The target is a flavodoxin-like domain-containing protein from Alphaproteobacteria.

Target sequence: MKIAIFYASVEGHTRKIAGTIAGQLEEMGHQAMLVDVSQPGPTGVGEMDAAILAAPIHVGEYPPAFVSFIQNWKSQLAGIPSALITSSLGIASKIRVEREEAESFPEQLFEKTGWRASRVHNVAGALKYVEYDFFKRWMMRRISEMEGGPVDTSKDHELTNWDQLKEFVSNFVLEVDMVT

Starting minibinder: NEIIEKMEQADARADELSKQLLEADEKWEKDESEEIRQEAKSLHSQLRAVQKEFEKLFDELKAEKAANQ

This is the structural model for those sequences.
Amino acid sequence: MKIAIFYASVEGHTRKIAGTIAGQLEEMGHQAMLVDVSQPGPTGVGEMDAAILAAPIHVGEYPPAFVSFIQNWKSQLAGIPSALITSSLGIASKIRVEREEAESFPEQLFEKTGWRASRVHNVAGALKYVEYDFFKRWMMRRISEMEGGPVDTSKDHELTNWDQLKEFVSNFVLEVDMVT
Amino acid sequence: NEIIEKMEQADARADELSKQLLEADEKWEKDESEEIRQEAKSLHSQLRAVQKEFEKLFDELKAEKAANQ
Repeated sequence: MKIAIFYASVEGHTRKIAGTIAGQLEEMGHQAMLVDVSQPGPTGVGEMDAAILAAPIHVGEYPPAFVSFIQNWKSQLAGIPSALITSSLGIASKIRVEREEAESFPEQLFEKTGWRASRVHNVAGALKYVEYDFFKRWMMRRISEMEGGPVDTSKDHELTNWDQLKEFVSNFVLEVDMVT
Repeated sequence: NEIIEKMEQADARADELSKQLLEADEKWEKDESEEIRQEAKSLHSQLRAVQKEFEKLFDELKAEKAANQ
């Protein structure tokens, strides 16, 4: 199958997720097309057998470019099987209000855009974190970068449940393949 | 620098809101009242607003630094 991965990334973690999914699809014998929707360029939405859409939550919102992409292409996206993968710190946060909100982001996106994915998966960026602690560290990194200082992002995605993500992608692709 | 002073004020307010949110969330875990739930949600919303303000000030500082080079 020809499967597109449309992603937006703010903090780098979702880019790694999208790349990992692309590698998995190719190992399964599918043709993967990896598209960063925050960059200008061709999309080819109507030519795909299925789509995987991946984006992070940053300060309670999907990236504007990701939302705009869905709004612009929803008619074509509605014509094919699709999965939404949301990366958030809140999904495994120790704070209940953050967990409760994180579960609601996919439905908020569907309501805002008028598009709905066939399958939804939430990926934790870290376990038992408070979102504000990550925000503060991320902002201090950006300040350091502006001043010419060191930057270390190697730990940001270490606690992602890669096995659950792999299982979700496999199940989605097998389901799509069975319908043909 | 006025932008840096505003960023420091926003950071201090965000730290205090984060502390209050943790306290409210702990109370909600122990007492499932709607009043405590709404307090936690209100603090979370206020923290989000200050985070957005801090990002805006950072963008202004970055632009000011670029203009002075």

Every structure here is a computational prediction, and every outcome is calculated from the modelled interface rather than measured.

Our first mutant carries A14V and D15Y, in the binder's first helix, and predicted binding is weaker. D15 has a hydrogen bond to the target's Y132 and a salt bridge to its K136, whereas tyrosine only grazes target R142. The binder shifts, and position 14 leaves Y132 for the target's M139 and R142. Losing those polar bonds may be the cost. The starting design remains our incumbent, the best so far.

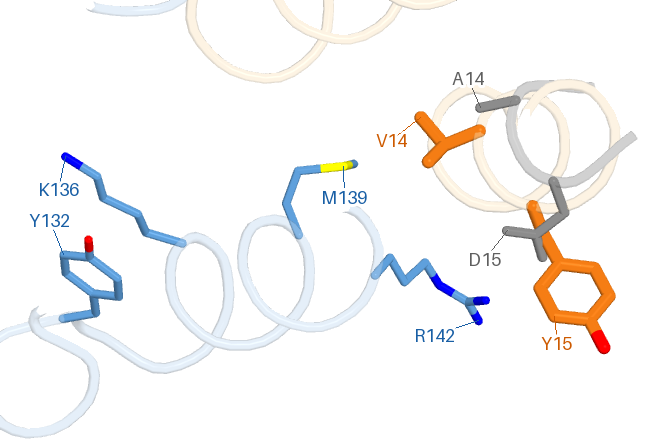
A14V and D15Y, with old side chains in gray, new ones in orange, and target residues Y132, K136, M139 and R142 in blue. Dashes in these pictures mark polar contacts in a single prediction; the text counts only contacts that most of the models share.

In the second helix, we try E55R with K62R. Predicted affinity decreases. Arginine 55 keeps the glutamate's hydrogen bond to target H58, but rests against target V59 instead of H58 and F135. Position 62 loses its contact with target M146, so both arginines seem to fit less well.

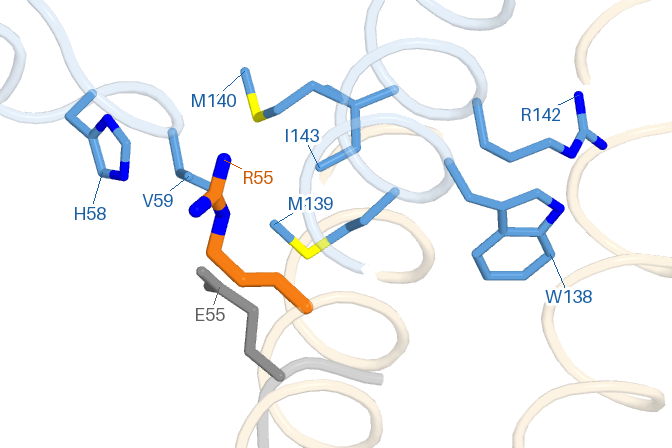
E55R, shown with target residues including H58 and V59.

Next come E32D, in the binder's loop, and F58D, in its second helix. Together they are predicted to stabilize the complex. The shorter acid at 32 keeps its salt bridge to target R96. F58 lies against the target's M139, R142, I143 and M146, while aspartate only brushes F134 and F135.

Why would giving up hydrophobic contact help? The binder moves, and its D11 and D15 trade salt bridges with target K136 for bridges with R142, while D11 gains a hydrogen bond to target W138. Removing the ring plausibly allows this arrangement, though neither mutation is tested alone. This mutant becomes the incumbent.

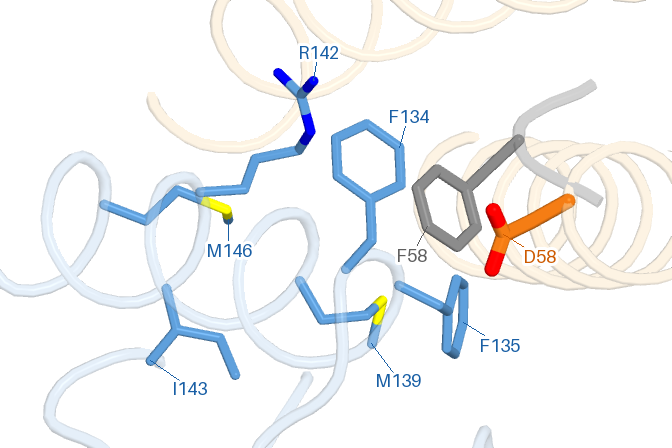
F58D, with the target's F134, F135, M139, R142, I143 and M146.

On that background, R37H and E55S, both in the second helix, weaken predicted binding. Histidine turns a salt bridge with target E100 into a hydrogen bond. Serine, probably too short, loses the glutamate's hydrogen bond to target H58 and its contact with target F135.

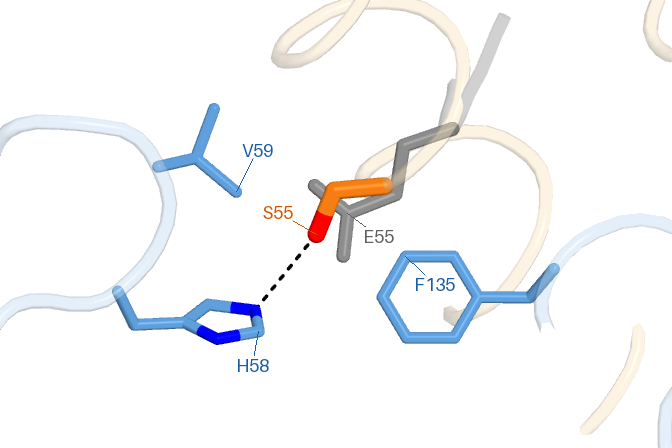
E55S beside target H58, V59 and F135.

Now we pair R37H with D11L in the first helix, and predicted affinity falls. Histidine again hydrogen-bonds to target E100. Leucine cannot reproduce the aspartate's bonds to the target's W138, R141 and R142, and it settles against M139, M140 and I143 as the binder shifts. These greasy contacts apparently do not repay the lost polar ones.

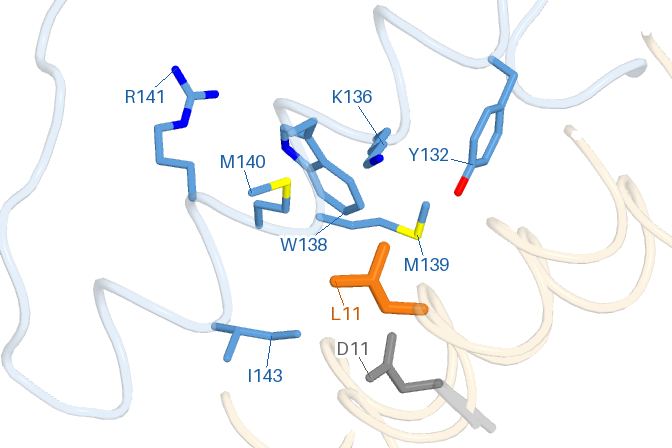
D11L among target residues including W138, M139, M140, R141 and I143.

D15M and L22Q, both in the first helix, are predicted to destabilize the complex. Methionine still touches target R142 but has no charge for the salt bridge. Glutamine only skims the target's I95 and M146, a nonpolar patch where leucine sits snugly. Either loss could matter.

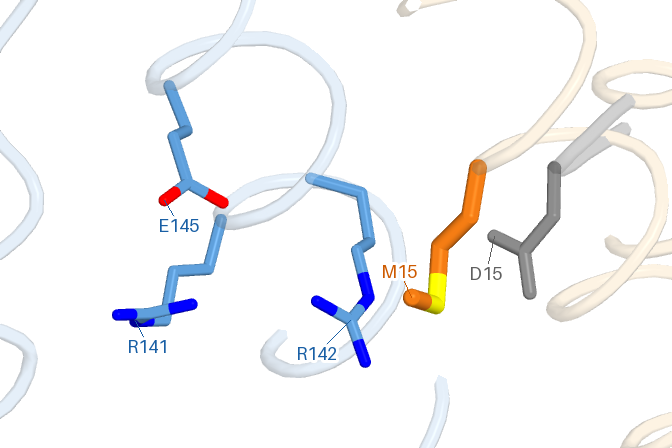
D15M near target R141, R142 and E145.

Combine D11L with K65R, near the binder's C terminus, and predicted binding is far weaker. Arginine reaches target M146 and hydrogen-bonds to its backbone, where lysine has no lasting partner. But leucine again abandons the target's W138, R141 and R142 for M139 and I143. The binder moves, and its D15 also loses the bridge to R142.

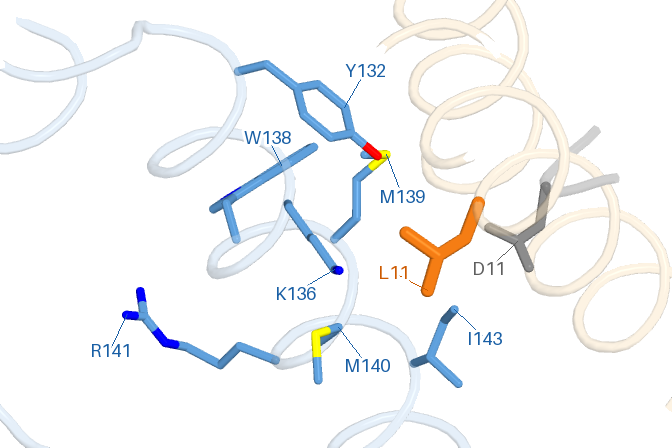
D11L, with target residues including W138, M139, R141 and I143.

With D11K in the first helix and K62R in the second, predicted affinity decreases. Position 62 keeps its salt bridge to target D133, so suspicion falls on lysine 11. It touches target W138 without the hydrogen bond, and its positive charge cannot pair with the target's R141 and R142. Like the leucine mutants, this suggests that position 11 needs its acid.

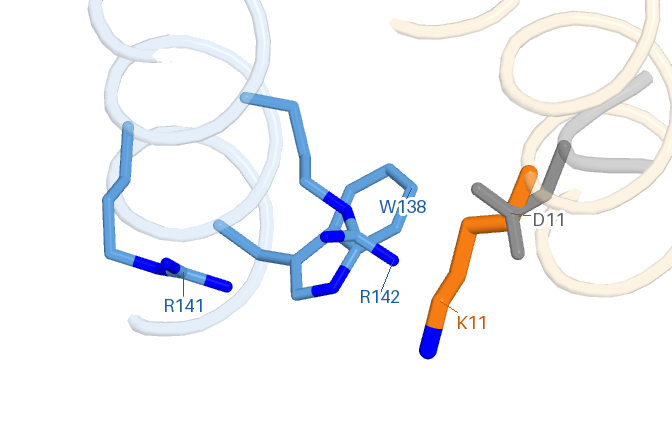
D11K alongside target W138, R141 and R142.

Now take W28L in the first helix with R37H in the second. Predicted binding is stronger. Tryptophan spans the target's R96, V97 and E100, with a backbone hydrogen bond to R96, while leucine simply leans on R96. Histidine rests against E100, replacing the salt bridge with a hydrogen bond. Elsewhere, binder L21 gains contact with target I95, and binder D58 with target F135.

Smaller side chains may let the helices settle better, but contacts are lost too, so the explanation is uncertain. R37H also appears in two losing mutants, and W28L is never isolated. We carry both forward in the new incumbent.

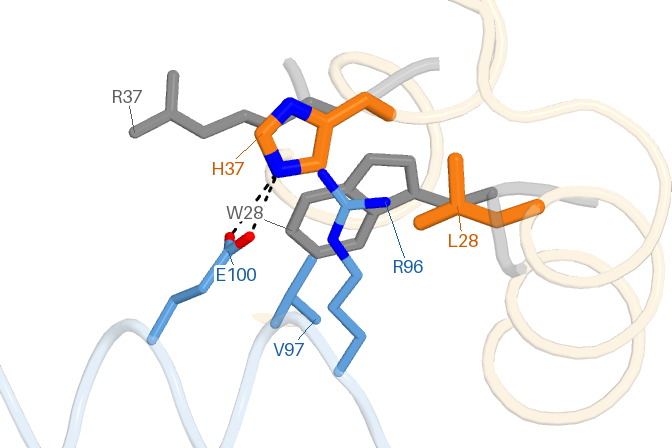
W28L and R37H, with target R96, V97 and E100.

The next mutant combines D25N, in the first helix, with the reversion D58F, and is predicted to destabilize the complex. Asparagine keeps the aspartate's contacts with target I95 and the R96 backbone, adding a hydrogen bond to the K94 backbone. Position 58 leaves target F135 and returns to M139, R142, I143 and M146. Binder D11 swings from target W138 and R142 back to K136, supporting the idea that the ring favors the earlier placement.

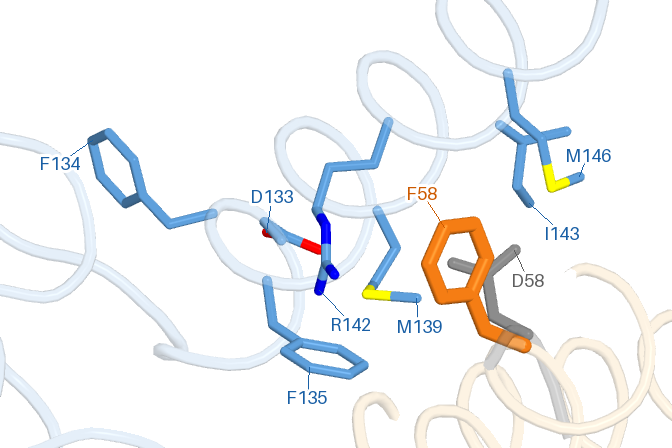
D58F among target D133, F134, F135, M139, R142, I143 and M146.

Making two reversions in the second helix, H37R and D58F, sharply decreases predicted affinity. Phenylalanine reclaims its old patch, and binder D11 again changes partners. Arginine 37 loses the histidine's bond to target E100 and ends up near target R96, where repulsion may add to the penalty.

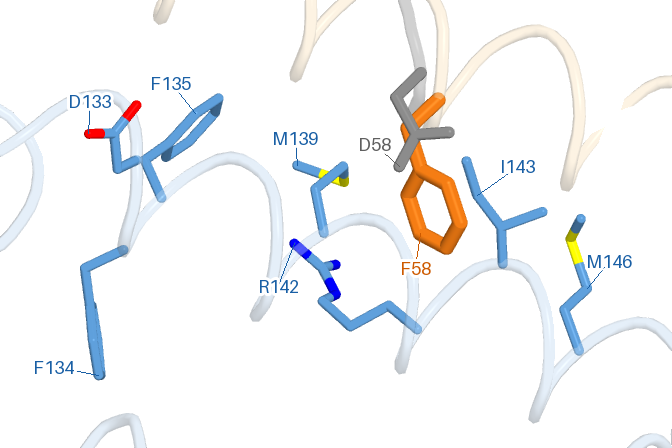
D58F, with target residues including F135, M139, R142 and M146.

Back in the first helix, L21K with D25G makes predicted binding much weaker. Lysine gains a salt bridge to target E98 but gives up the leucine's hydrophobic contacts with target I95 and M146. Glycine loses the aspartate's hold on I95 and the target's R96 backbone, and may also loosen the helix.

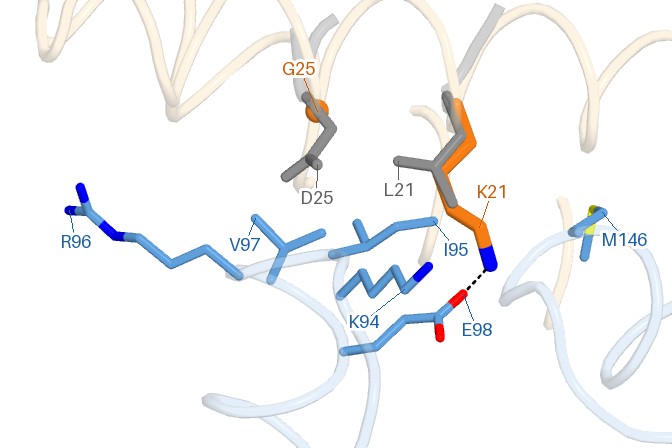
L21K and D25G, with target residues including I95, R96, E98 and M146.

A40V and D58E each enlarge a side chain in the second helix, and predicted affinity drops steeply. In the incumbent, A40 touches target V97, and D58 lies against target F135, near D133. Crowding is possible, but the mutant cannot be placed reliably on the target, so we have no new contacts to explain the result.

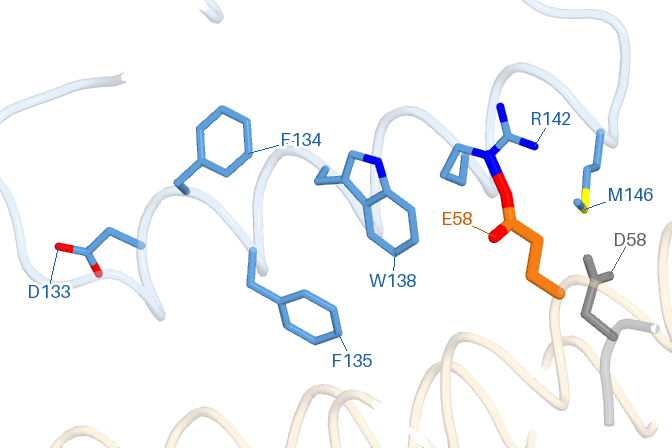
D58E, with target residues including D133, F134 and F135.

In the same helix, K41Y and F54L are predicted to destabilize the complex. Tyrosine hardly reaches target V97, which the lysine contacts. F54 nestles among the target's aromatic F134, F135 and W138, whereas leucine makes only a backbone hydrogen bond with target Y132. That cluster seems to prefer a broad ring.

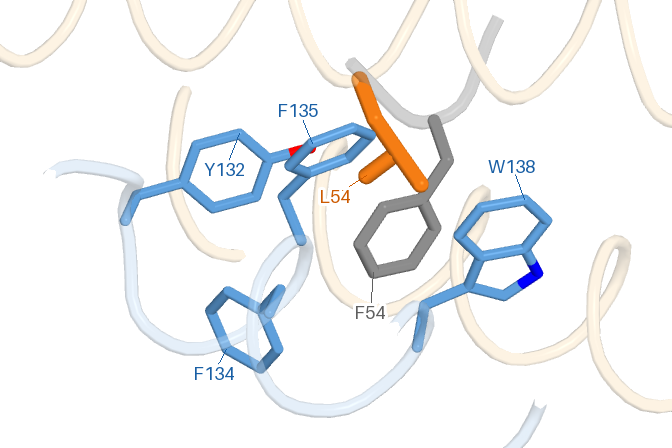
F54L beside target Y132, F134, F135 and W138.

With L21F in the first helix and E55T in the second, predicted binding is weaker. Phenylalanine keeps target I95 but exchanges M146 for V97 and E98. Threonine, like serine, loses the hydrogen bond to target H58. Binder D11 and D15 also lose their bridges to target R142, which a new bridge from D15 to target R141 apparently cannot offset.

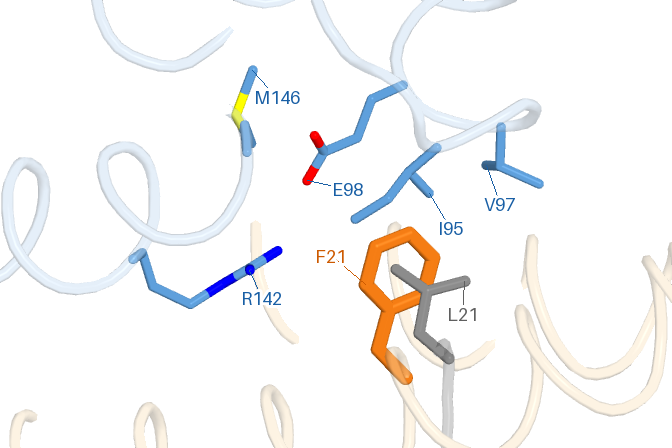
L21F among target I95, V97, E98, R142 and M146.

So the best design overall carries W28L, E32D, R37H and F58D, and its predicted binding is far stronger than that of the starting design.

Final sequence: NEIIEKMEQADARADELSKQLLEADEKLEKDDSEEIHQEAKSLHSQLRAVQKEFEKLDDELKAEKAANQ

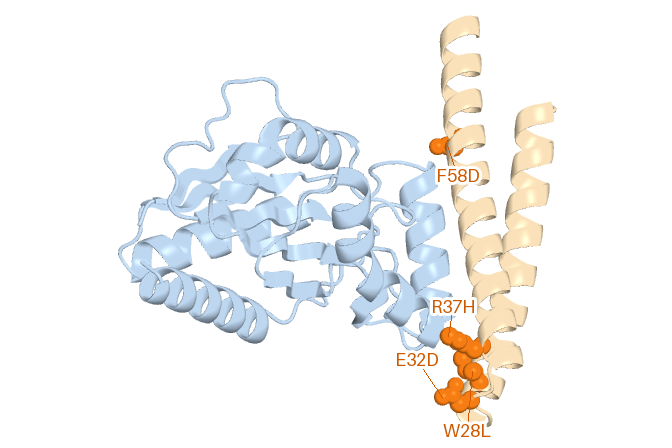
The final complex, with the target pale blue, the binder pale orange, and side chains that differ from the start as orange spheres.

What does this target want from a binder? The mutations come in pairs, so each preference is an inference. Along the first helix, the predictions favor acids at 11 and 15 facing target R142, with 11 also bonding to target W138. They favor leucines at 21 and 22 against target I95 and M146, and a side chain at 25 that can bond to the target's R96 backbone. Around the loop, they favor L28, D32 and H37 together, facing target R96 and E100.

Along the second helix, they favor phenylalanine at 54 in the target's aromatic cluster, glutamate at 55 reaching target H58 and F135, and a short aspartate at 58. They disfavor removing the acids at 11 and 15, putting polar residues at 21 or 22, shortening 55, or enlarging 58. At 58 especially, a hydrophobic contact that looks attractive locally may hold the whole binder in a less favorable position.